# Mutating a nanobody against YbeY

A lone tryptophan marks this binding site on the rRNA maturation RNase YbeY from Candidatus Chisholmbacteria. It sits on a helix with basic side chains, beside strands that mix nonpolar and polar residues.

Target sequence: MVKIVIRAEARFPVNRDRVRGAVGKVVDEYGVKEAVVNVIVVGKRQMAKLNRQWLGREGATDVLSFPLEDVESRESSQAGFVYPPDLPLMLGDVVVCWPEAIKQAAERNVLVDDEVAMLVEHGLRHLLGEHHD

Starting nanobody: EVQLQASGGGLVQPGGSLRLSCAASGIIVSNAIMSWYRQAPGKQREVVATILIGRATLYQDSVEGRFTISRDMAKNTVYLQMNSLKPEDTAVYFCNADGYEGDHEEYWGQGTQVTVSS

This is the structural model for those sequences.
């Protein structure tokens, strides 16, 4: 079972069903059966702060992904390490900037809900370690 | 009203350990981005560790492997476990909360002094 936790301020009218659908699509593509995915929707100030403090970049960006260290350990074939058998896989945090999603939706002439879904998919693929061509 | 009470500082010898606590009221620690900052004399305040809403943790390079940020949701408290302390870790440490729903401001606790010296 994949548990999806969505956190957004009331001023960001996130379509939660669309986000759950986007997460479901990606986890199905990767064959993930049990996991916890956190999707956090933030404003421009918080995104810019995270981007500068932790990635050394200026300004807000559209999406950031922060993996949990244990996800990579569970996916490796490391001998001698035992993961607790009943704990779900904690994939990490996908952080989406609402104002940047609106801007990008307008630039691409698509619905905001569809742009947010695409950003969530991109961020989640990053957490799952997908290499893009 | 949001209040953050930082405590647990003190004087320790190099190689020692301290655990800082940030007890929060008026905000739920799992609904905010919680961070520890520090400020050494004559220097700008710098972020040391952050725990995101979904539990991902981030550390300044100089403390990674030595410091651990965590939270206890039953106590509504954020911790900074500081091991293998060095004189360069001497600073006033501050707790910060950011991103609480309905209020877009950062909240700061009072600092707690950490001194690492022989």
């Amino acid at each position: 079972m994949v548990k999806i936790v969505i956190r957004a301020e009331a001023r960001f009218p996130v379509n939660r069903d669309r986000v759950r659908g986007a997460v479901g699509k990606v986890v199905d593509e990767y064959g993930v059966k049990e996991a916890v995915v956190n999707v956090i929707v933030v404003g421009k100030r918080q995104m810019a702060k995270l981007n500068r403090q932790w990635l050394g970049r200026e300004g807000a960006t559209d999406v950031l992904s922060f993996p949990l260290e244990d996800v990579e350990s569970r996916e490796s074939s490391q001998a001698g390490f035992v993961y607790p058998p009943d704990l779900p896989l904690m994939l990490g945090d996908v952080v989406v900037c609402w104002p940047e999603a609106i801007k990008q939706a307008a630039e691409r002439n698509v619905l905001v809900d569809d742009e947010v879904a695409m950003l969530v998919e991109h961020g989640l693929r990053h957490l799952l370690g997908e290499h893009h061509d | 009203e949001v209040q953050l009470q930082a405590s647990g500082g003190g004087l320790v010898q190099p190689g020692g350990s301290l655990r800082l606590s940030c007890a929060a009221s008026g905000i739920i620690v799992s609904n905010a981005i919680m961070s520890w900052y520090r400020q050494a004399p004559g220097k700008q305040r710098e972020v040391v560790a952050t725990i995101l809403i979904g539990r991902a943790t981030l550390y300044q390079d100089s403390v990674e492997g030595r410091f651990t940020i965590s939270r206890d949701m039953a106590k509504n408290t954020v911790y900074l476990q500081m091991n293998s302390l060095k004189p360069e870790d001497t600073a006033v440490y501050f707790c910060n909360a950011d991103g609480y729903e309905g209020d877009h401001e950062e909240y700061w606790g009072q600092g707690t002094q950490v001194t690492v010296s022989s």

All structures and outcomes here are computed rather than measured, so real binding may differ. Numbering runs sequentially along each chain, without an antibody scheme. Each mutant is built on the best design so far, and its mutations carry forward only if predicted binding improves.

## G54H/A56V/L58M/D98E

In binder CDR2, the G54 backbone hydrogen-bonds to target N38 and D93, while A56 and L58 rest on target F66. In CDR3, D98 pairs with target R45 and K49. Do these mutations diminish predicted binding?

Yes, greatly. No reliable pose emerges, perhaps because histidine needs room that glycine does not.

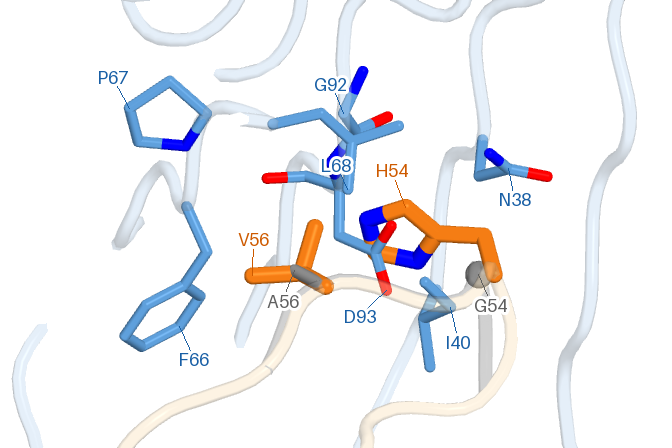
G54H and A56V on the earlier pose near target N38, F66 and D93, with old side chains gray, new ones orange and target residues blue. The close-ups each come from a single predicted structure, whose polar contacts are dashed; some don't hold up in repeat predictions, and the text doesn't count them.

## S30Y/L52Y/R55I/L58H

Binder S30, in CDR1, hydrogen-bonds to target R7. In CDR2, L52 and L58 meet target F66, and R55 grazes target M90. Is modelled binding stronger or weaker?

Much weaker. The placement is uncertain, and polar rings may suit the aromatic patch less than leucines do.

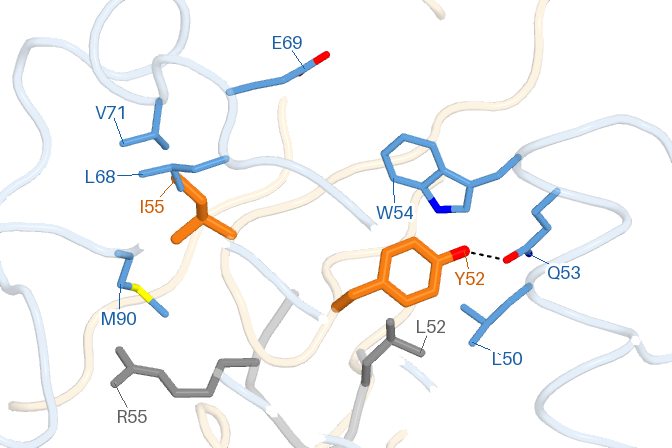
L52Y and R55I near target L50, W54 and M90.

## T50E/A56Y/N96D/H104E

Binder T50 (CDR2), N96 and H104 (CDR3) hydrogen-bond to target W54, K49 and E9 respectively, while A56 meets target F66 and D93. Should we expect a better or worse binder?

A far worse one, with no dependable pose. Burying a charge against the tryptophan could contribute.

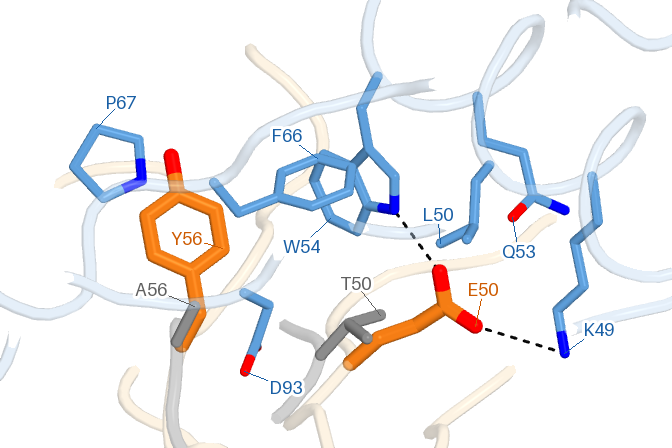
A56Y and T50E near target W54, F66 and D93.

## R55G/Y100L/E101S

Binder R55 brushes target L68, M90 and D93. In CDR3, Y100 skims target E9 and E101 has no steady partner. True or false: these mutations strengthen predicted binding?

False; it weakens sharply. Binder L100 now meets target R7, and the contacts do not explain the loss. Glycine may loosen CDR2.

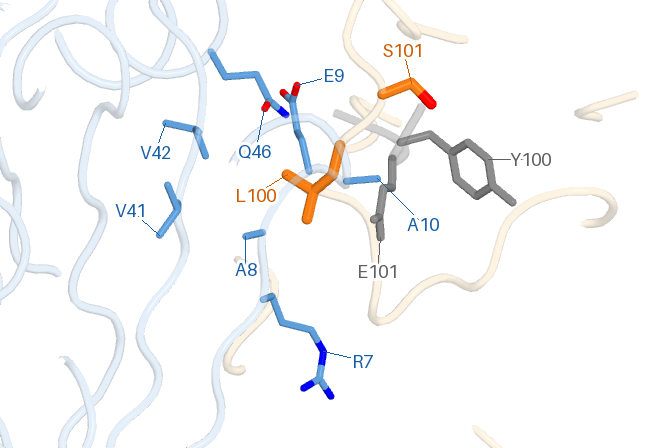
Y100L and E101S near target R7 and E9.

## S30T/I33F/L52G/D98A

Binder S30, I33 (CDR1), L52 and D98 touch target R7, L50, F66 and K49 respectively. How should this mutant's predicted binding rank against the best design so far?

Far below. The pose changes, with binder F33 against target V5, R7, N38 and I40. Losing the leucine and the salt bridges may release the original arrangement.

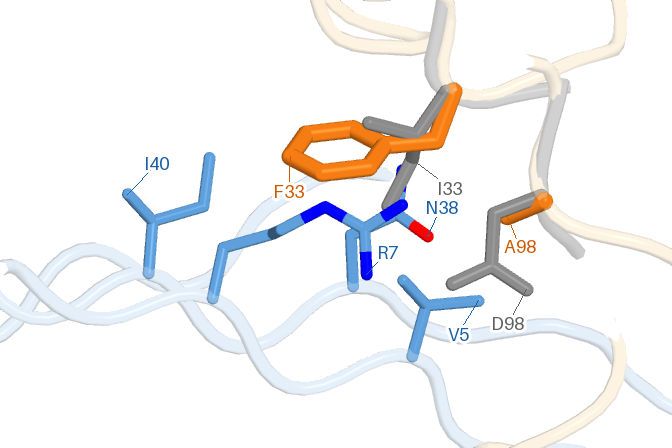
I33F and D98A near target V5, R7 and I40, with the old binder laid onto the new pose.

## L52S/R55Y/L58F/Y59S

In CDR2, binder L52 and L58 cover target F66, while R55 and Y59 lightly touch target M90 and W54 respectively. Is computed binding diminished?

Yes, severely, and the pose is unresolved. Serine may leave a gap where leucine sat.

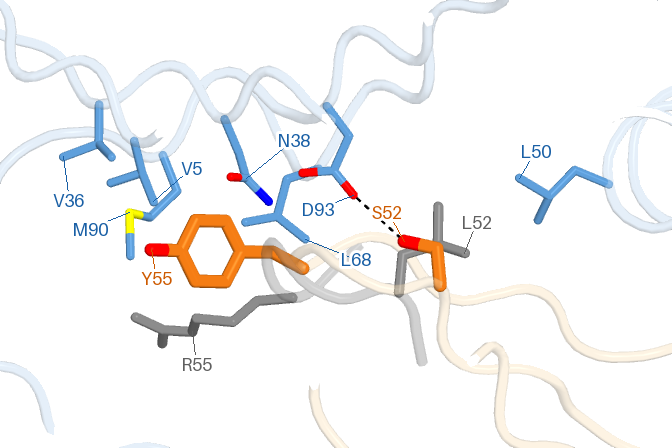
R55Y and L52S near target L50, M90 and D93.

## T50R/Y59M/E101H/H104N

Binder T50 and, faintly, Y59 touch target W54. Binder H104 bonds to target E9, and E101 lacks a partner. Is predicted binding stronger or weaker?

Far weaker. In a different pose, binder M59 reaches target R45 and Q46, and H101 reaches target K3. Binder R50 holds no steady contact, so arginine may not fit beside the tryptophan.

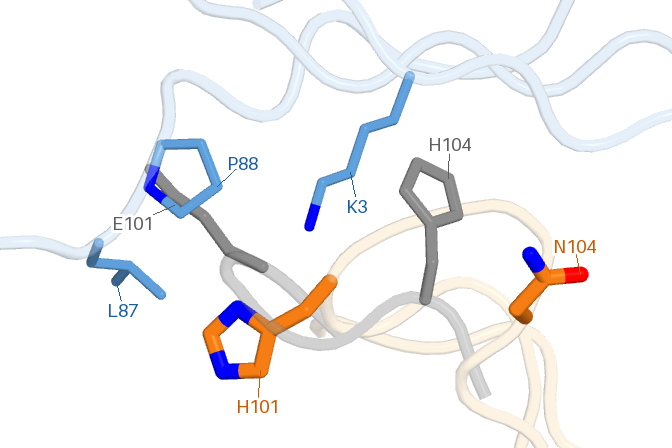
H104N and E101H with target K3, L87 and P88, the old binder laid onto the new pose.

## G54N/Y59G/D98G

Binder G54 bonds to target N38 and D93, Y59 grazes target W54, and D98 pairs with target R45 and K49. Is the modelled binder better or worse?

Much worse, with no trustworthy placement. Crowding at the strands and lost charge pairing are both plausible causes.

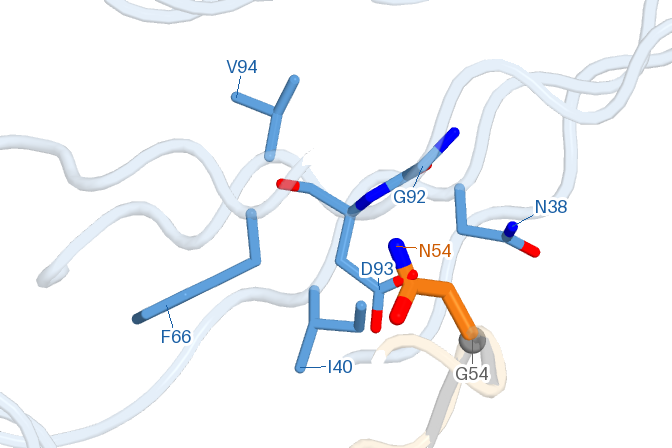
G54N on the earlier pose near target N38 and D93.

## T50L/Y59W/G99L/H104Y

Binder T50 and H104 hydrogen-bond to target W54 and E9, while Y59 and G99 (CDR3) skim target W54 and Q46. True or false: these mutations strengthen computed binding?

False; it falls steeply. No clear pose forms, possibly because leucine cannot replace threonine's hydrogen bond.

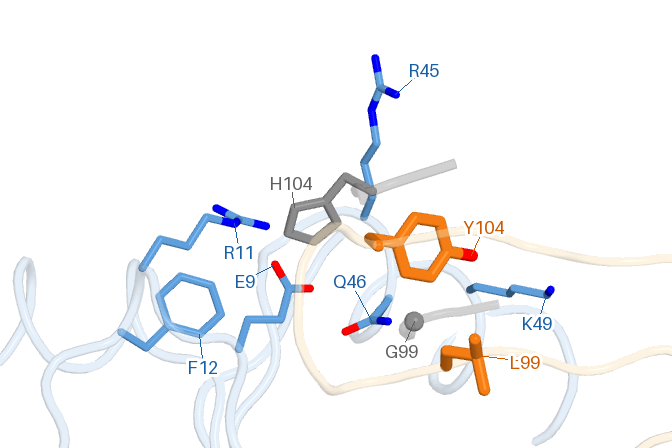
H104Y and G99L near target E9, R45 and Q46.

## S30W/T50I/G54L

Binder S30, T50 and G54 hydrogen-bond to target R7, W54 and D93 respectively. Where does predicted binding rank against the best design so far?

Far below, with an uncertain pose. Every replacement adds bulk, which may prevent close approach.

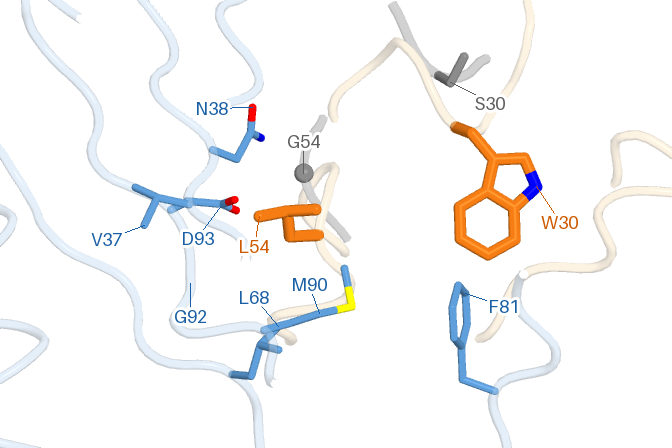
G54L and S30W with target N38, M90 and D93.

## T50L/L58F/N96Q

Binder T50 and L58 lie against target W54, and N96 hydrogen-bonds to target K49. Is expected binding diminished?

Yes, heavily, so the starting design remains the best so far. No reliable pose appears, and larger side chains may crowd the tryptophan.

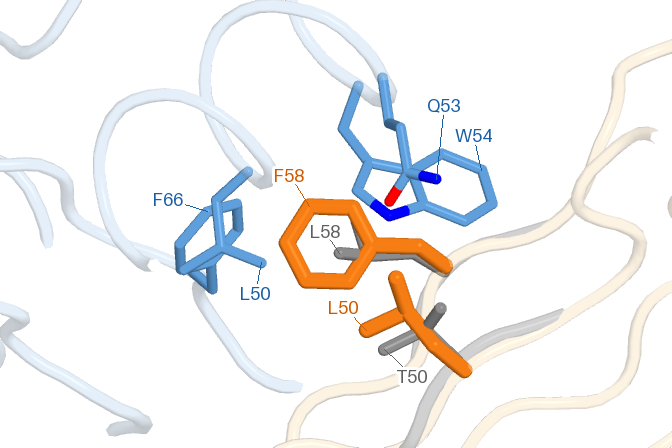
L58F and T50L on the earlier pose near target W54 and F66.

## I53A/R55F/Y100L

Binder I53, in CDR2, rests on target R7 and I40. Binder R55 only brushes target L68, M90 and D93, as Y100 does target E9. Is predicted binding stronger or weaker?

Stronger, and all three mutations carry forward. Binder F55 settles against target V36, N38 and M90, its backbone bonding to D93. Binder L100 meets target I40 and bonds backbone to backbone with E9, although G54 loses its bond to target N38. Covering nonpolar surface probably helps, but no mutation is tested alone.

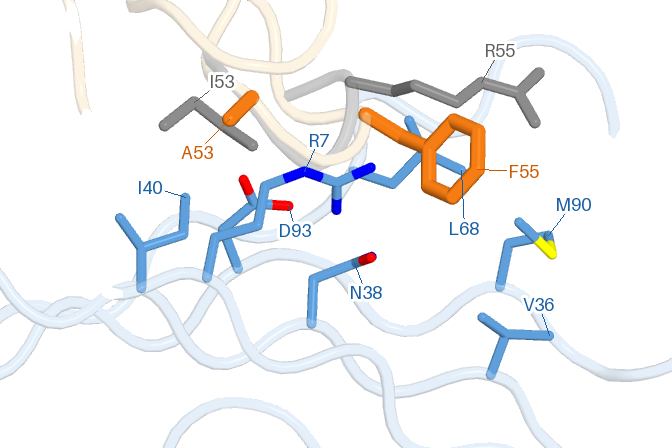
R55F and I53A near target V36, N38, I40 and M90.

## T50F/L52W/F55W/N96W

Binder T50, L52, F55 and N96 touch target W54, F66, M90 and K49 respectively. Do larger rings make a better or worse predicted binder?

A far worse one. The pose is unsettled, perhaps because the rings overfill the interface.

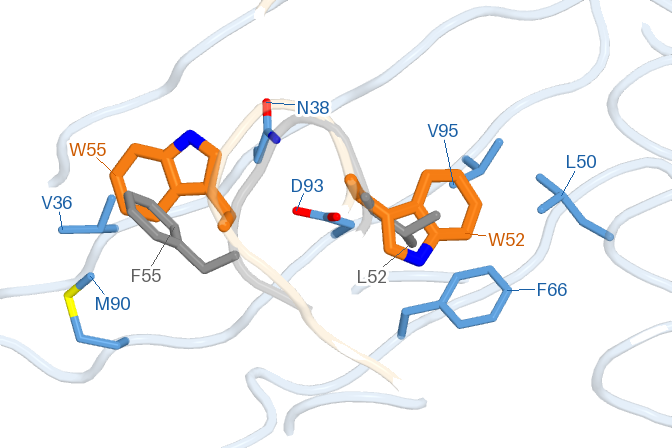
F55W and L52W near target V36, F66 and M90.

## L58K/E101D/H104E

Binder L58 lies on target W54 and F66, E101 grazes target A8 and E9, and H104 now bonds to target R45 and Q46. True or false: these mutations strengthen modelled binding?

False; it weakens. Binder K58 keeps the same neighbours and E104 gains a salt bridge to target R11, so the contacts alone do not explain this. Placing lysine's charge against the aromatic patch may be costly.

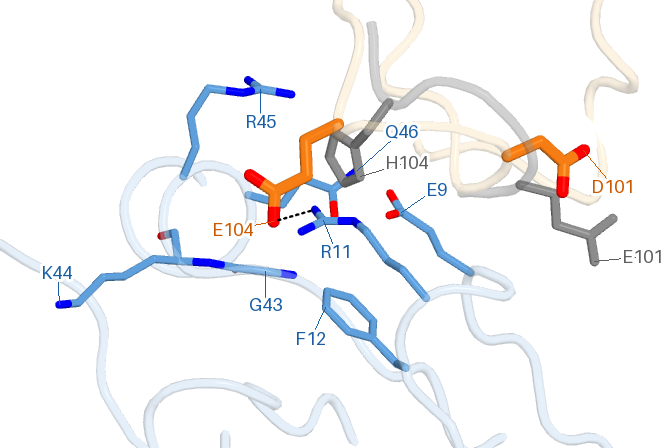
H104E and E101D near target E9, R11 and R45.

## S30G/L52F/Y59P

Binder S30 bonds to target R7, L52 nestles against target L50, F66 and D93, and Y59 skims target W54. How does computed binding rank against the best design so far?

Far below, without a dependable pose. Phenylalanine may fit the leucine's space poorly, or proline may distort the backbone.

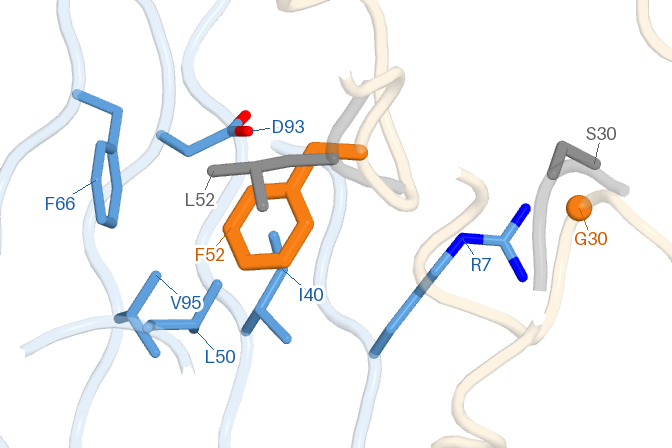
L52F and S30G near target R7, L50 and F66.

## L52T/F55R/L100Y/H104Y

Binder L52, F55 and L100 cover target F66, M90 and I40 respectively, and H104 bonds to target R45 and Q46. Is predicted binding diminished?

Yes, greatly. Binder T52 gains a hydrogen bond to target D93, but G54 loses its own and R55 makes only glancing contact. Lost nonpolar packing probably outweighs the new bond.

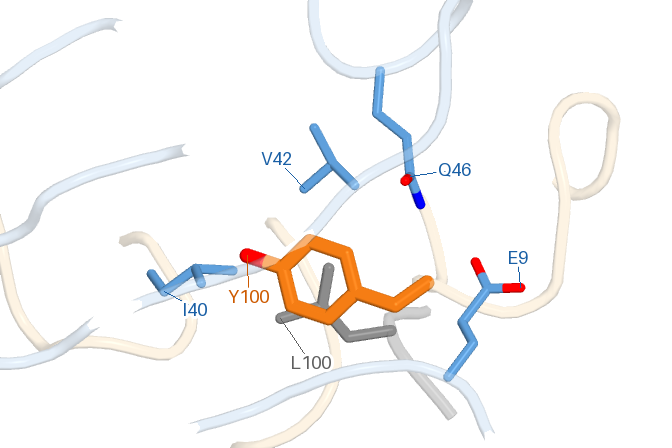
L100Y near target E9, I40 and Q46.

## A53P/G99P/E101S/H104Y

Binder A53 brushes target R7, I40 and D93, and E101 skims target A8 and E9. Binder G99 and H104 both hydrogen-bond to target Q46. Is expected binding stronger or weaker?

Stronger, and these mutations are kept. Binder P53 rests on target I40, P99 retains the Q46 bond, and the L100 and S101 backbones bond to target R11. Binder L100 gives up its bond to target E9, and Y104 only grazes target R45. The prolines may stiffen both loops in a suitable shape, though their effect is not isolated.

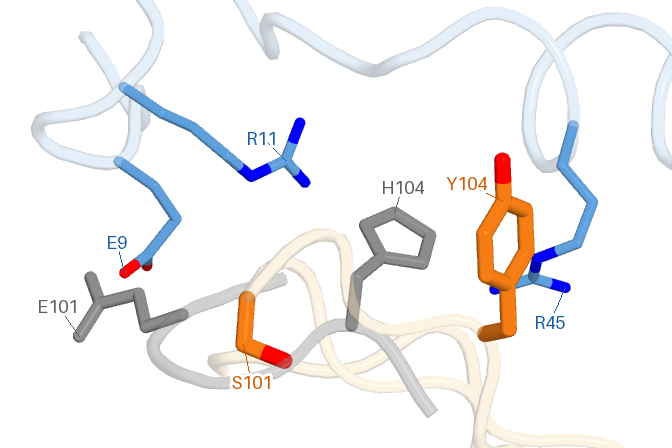
H104Y and E101S near target E9, R11 and R45, with the old binder laid onto the new pose.

## What this target wants

The best design overall carries I53P/R55F/G99P/Y100L/E101S/H104Y. It has a confidently modelled interface and is predicted to bind far better than the start.

Final sequence: EVQLQASGGGLVQPGGSLRLSCAASGIIVSNAIMSWYRQAPGKQREVVATILPGFATLYQDSVEGRFTISRDMAKNTVYLQMNSLKPEDTAVYFCNADPLSGDYEEYWGQGTQVTVSS

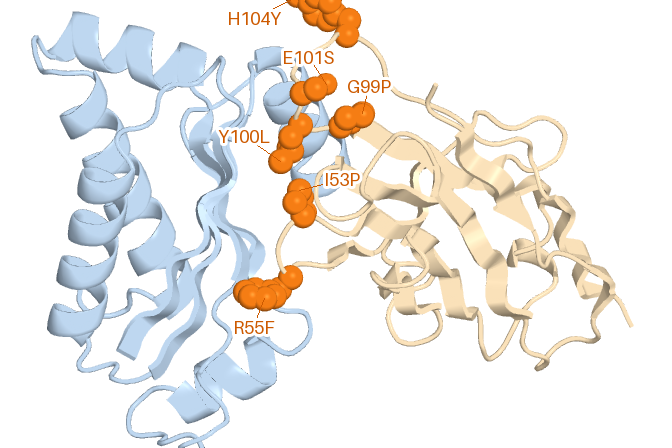
The final complex, with the target pale blue, the binder pale orange and side chains that differ from the start as orange spheres.

The predictions favor a closely fitted CDR2. Threonine at binder position 50 hydrogen-bonds to target W54, leucines at 52 and 58 cover target F66, and small residues at 54 and 56 bring the backbone to target D93. Phenylalanine at 55 covers target V36, L68 and M90, while proline at 53 and CDR3's leucine at 100 share target I40.

Along the target helix, the favored design places binder I33 on L50, framework Y37 and V47 against Q53, and acidic D98 and E106 opposite the basic residues. The CDR3 backbone supplies hydrogen bonds to target R11, R45 and Q46.

The predictions disfavor enlarging binder positions 50, 54 or 56, replacing the leucines at 52 and 58, or removing the acid at 98. Because every mutant combines several mutations, these are patterns rather than isolated effects.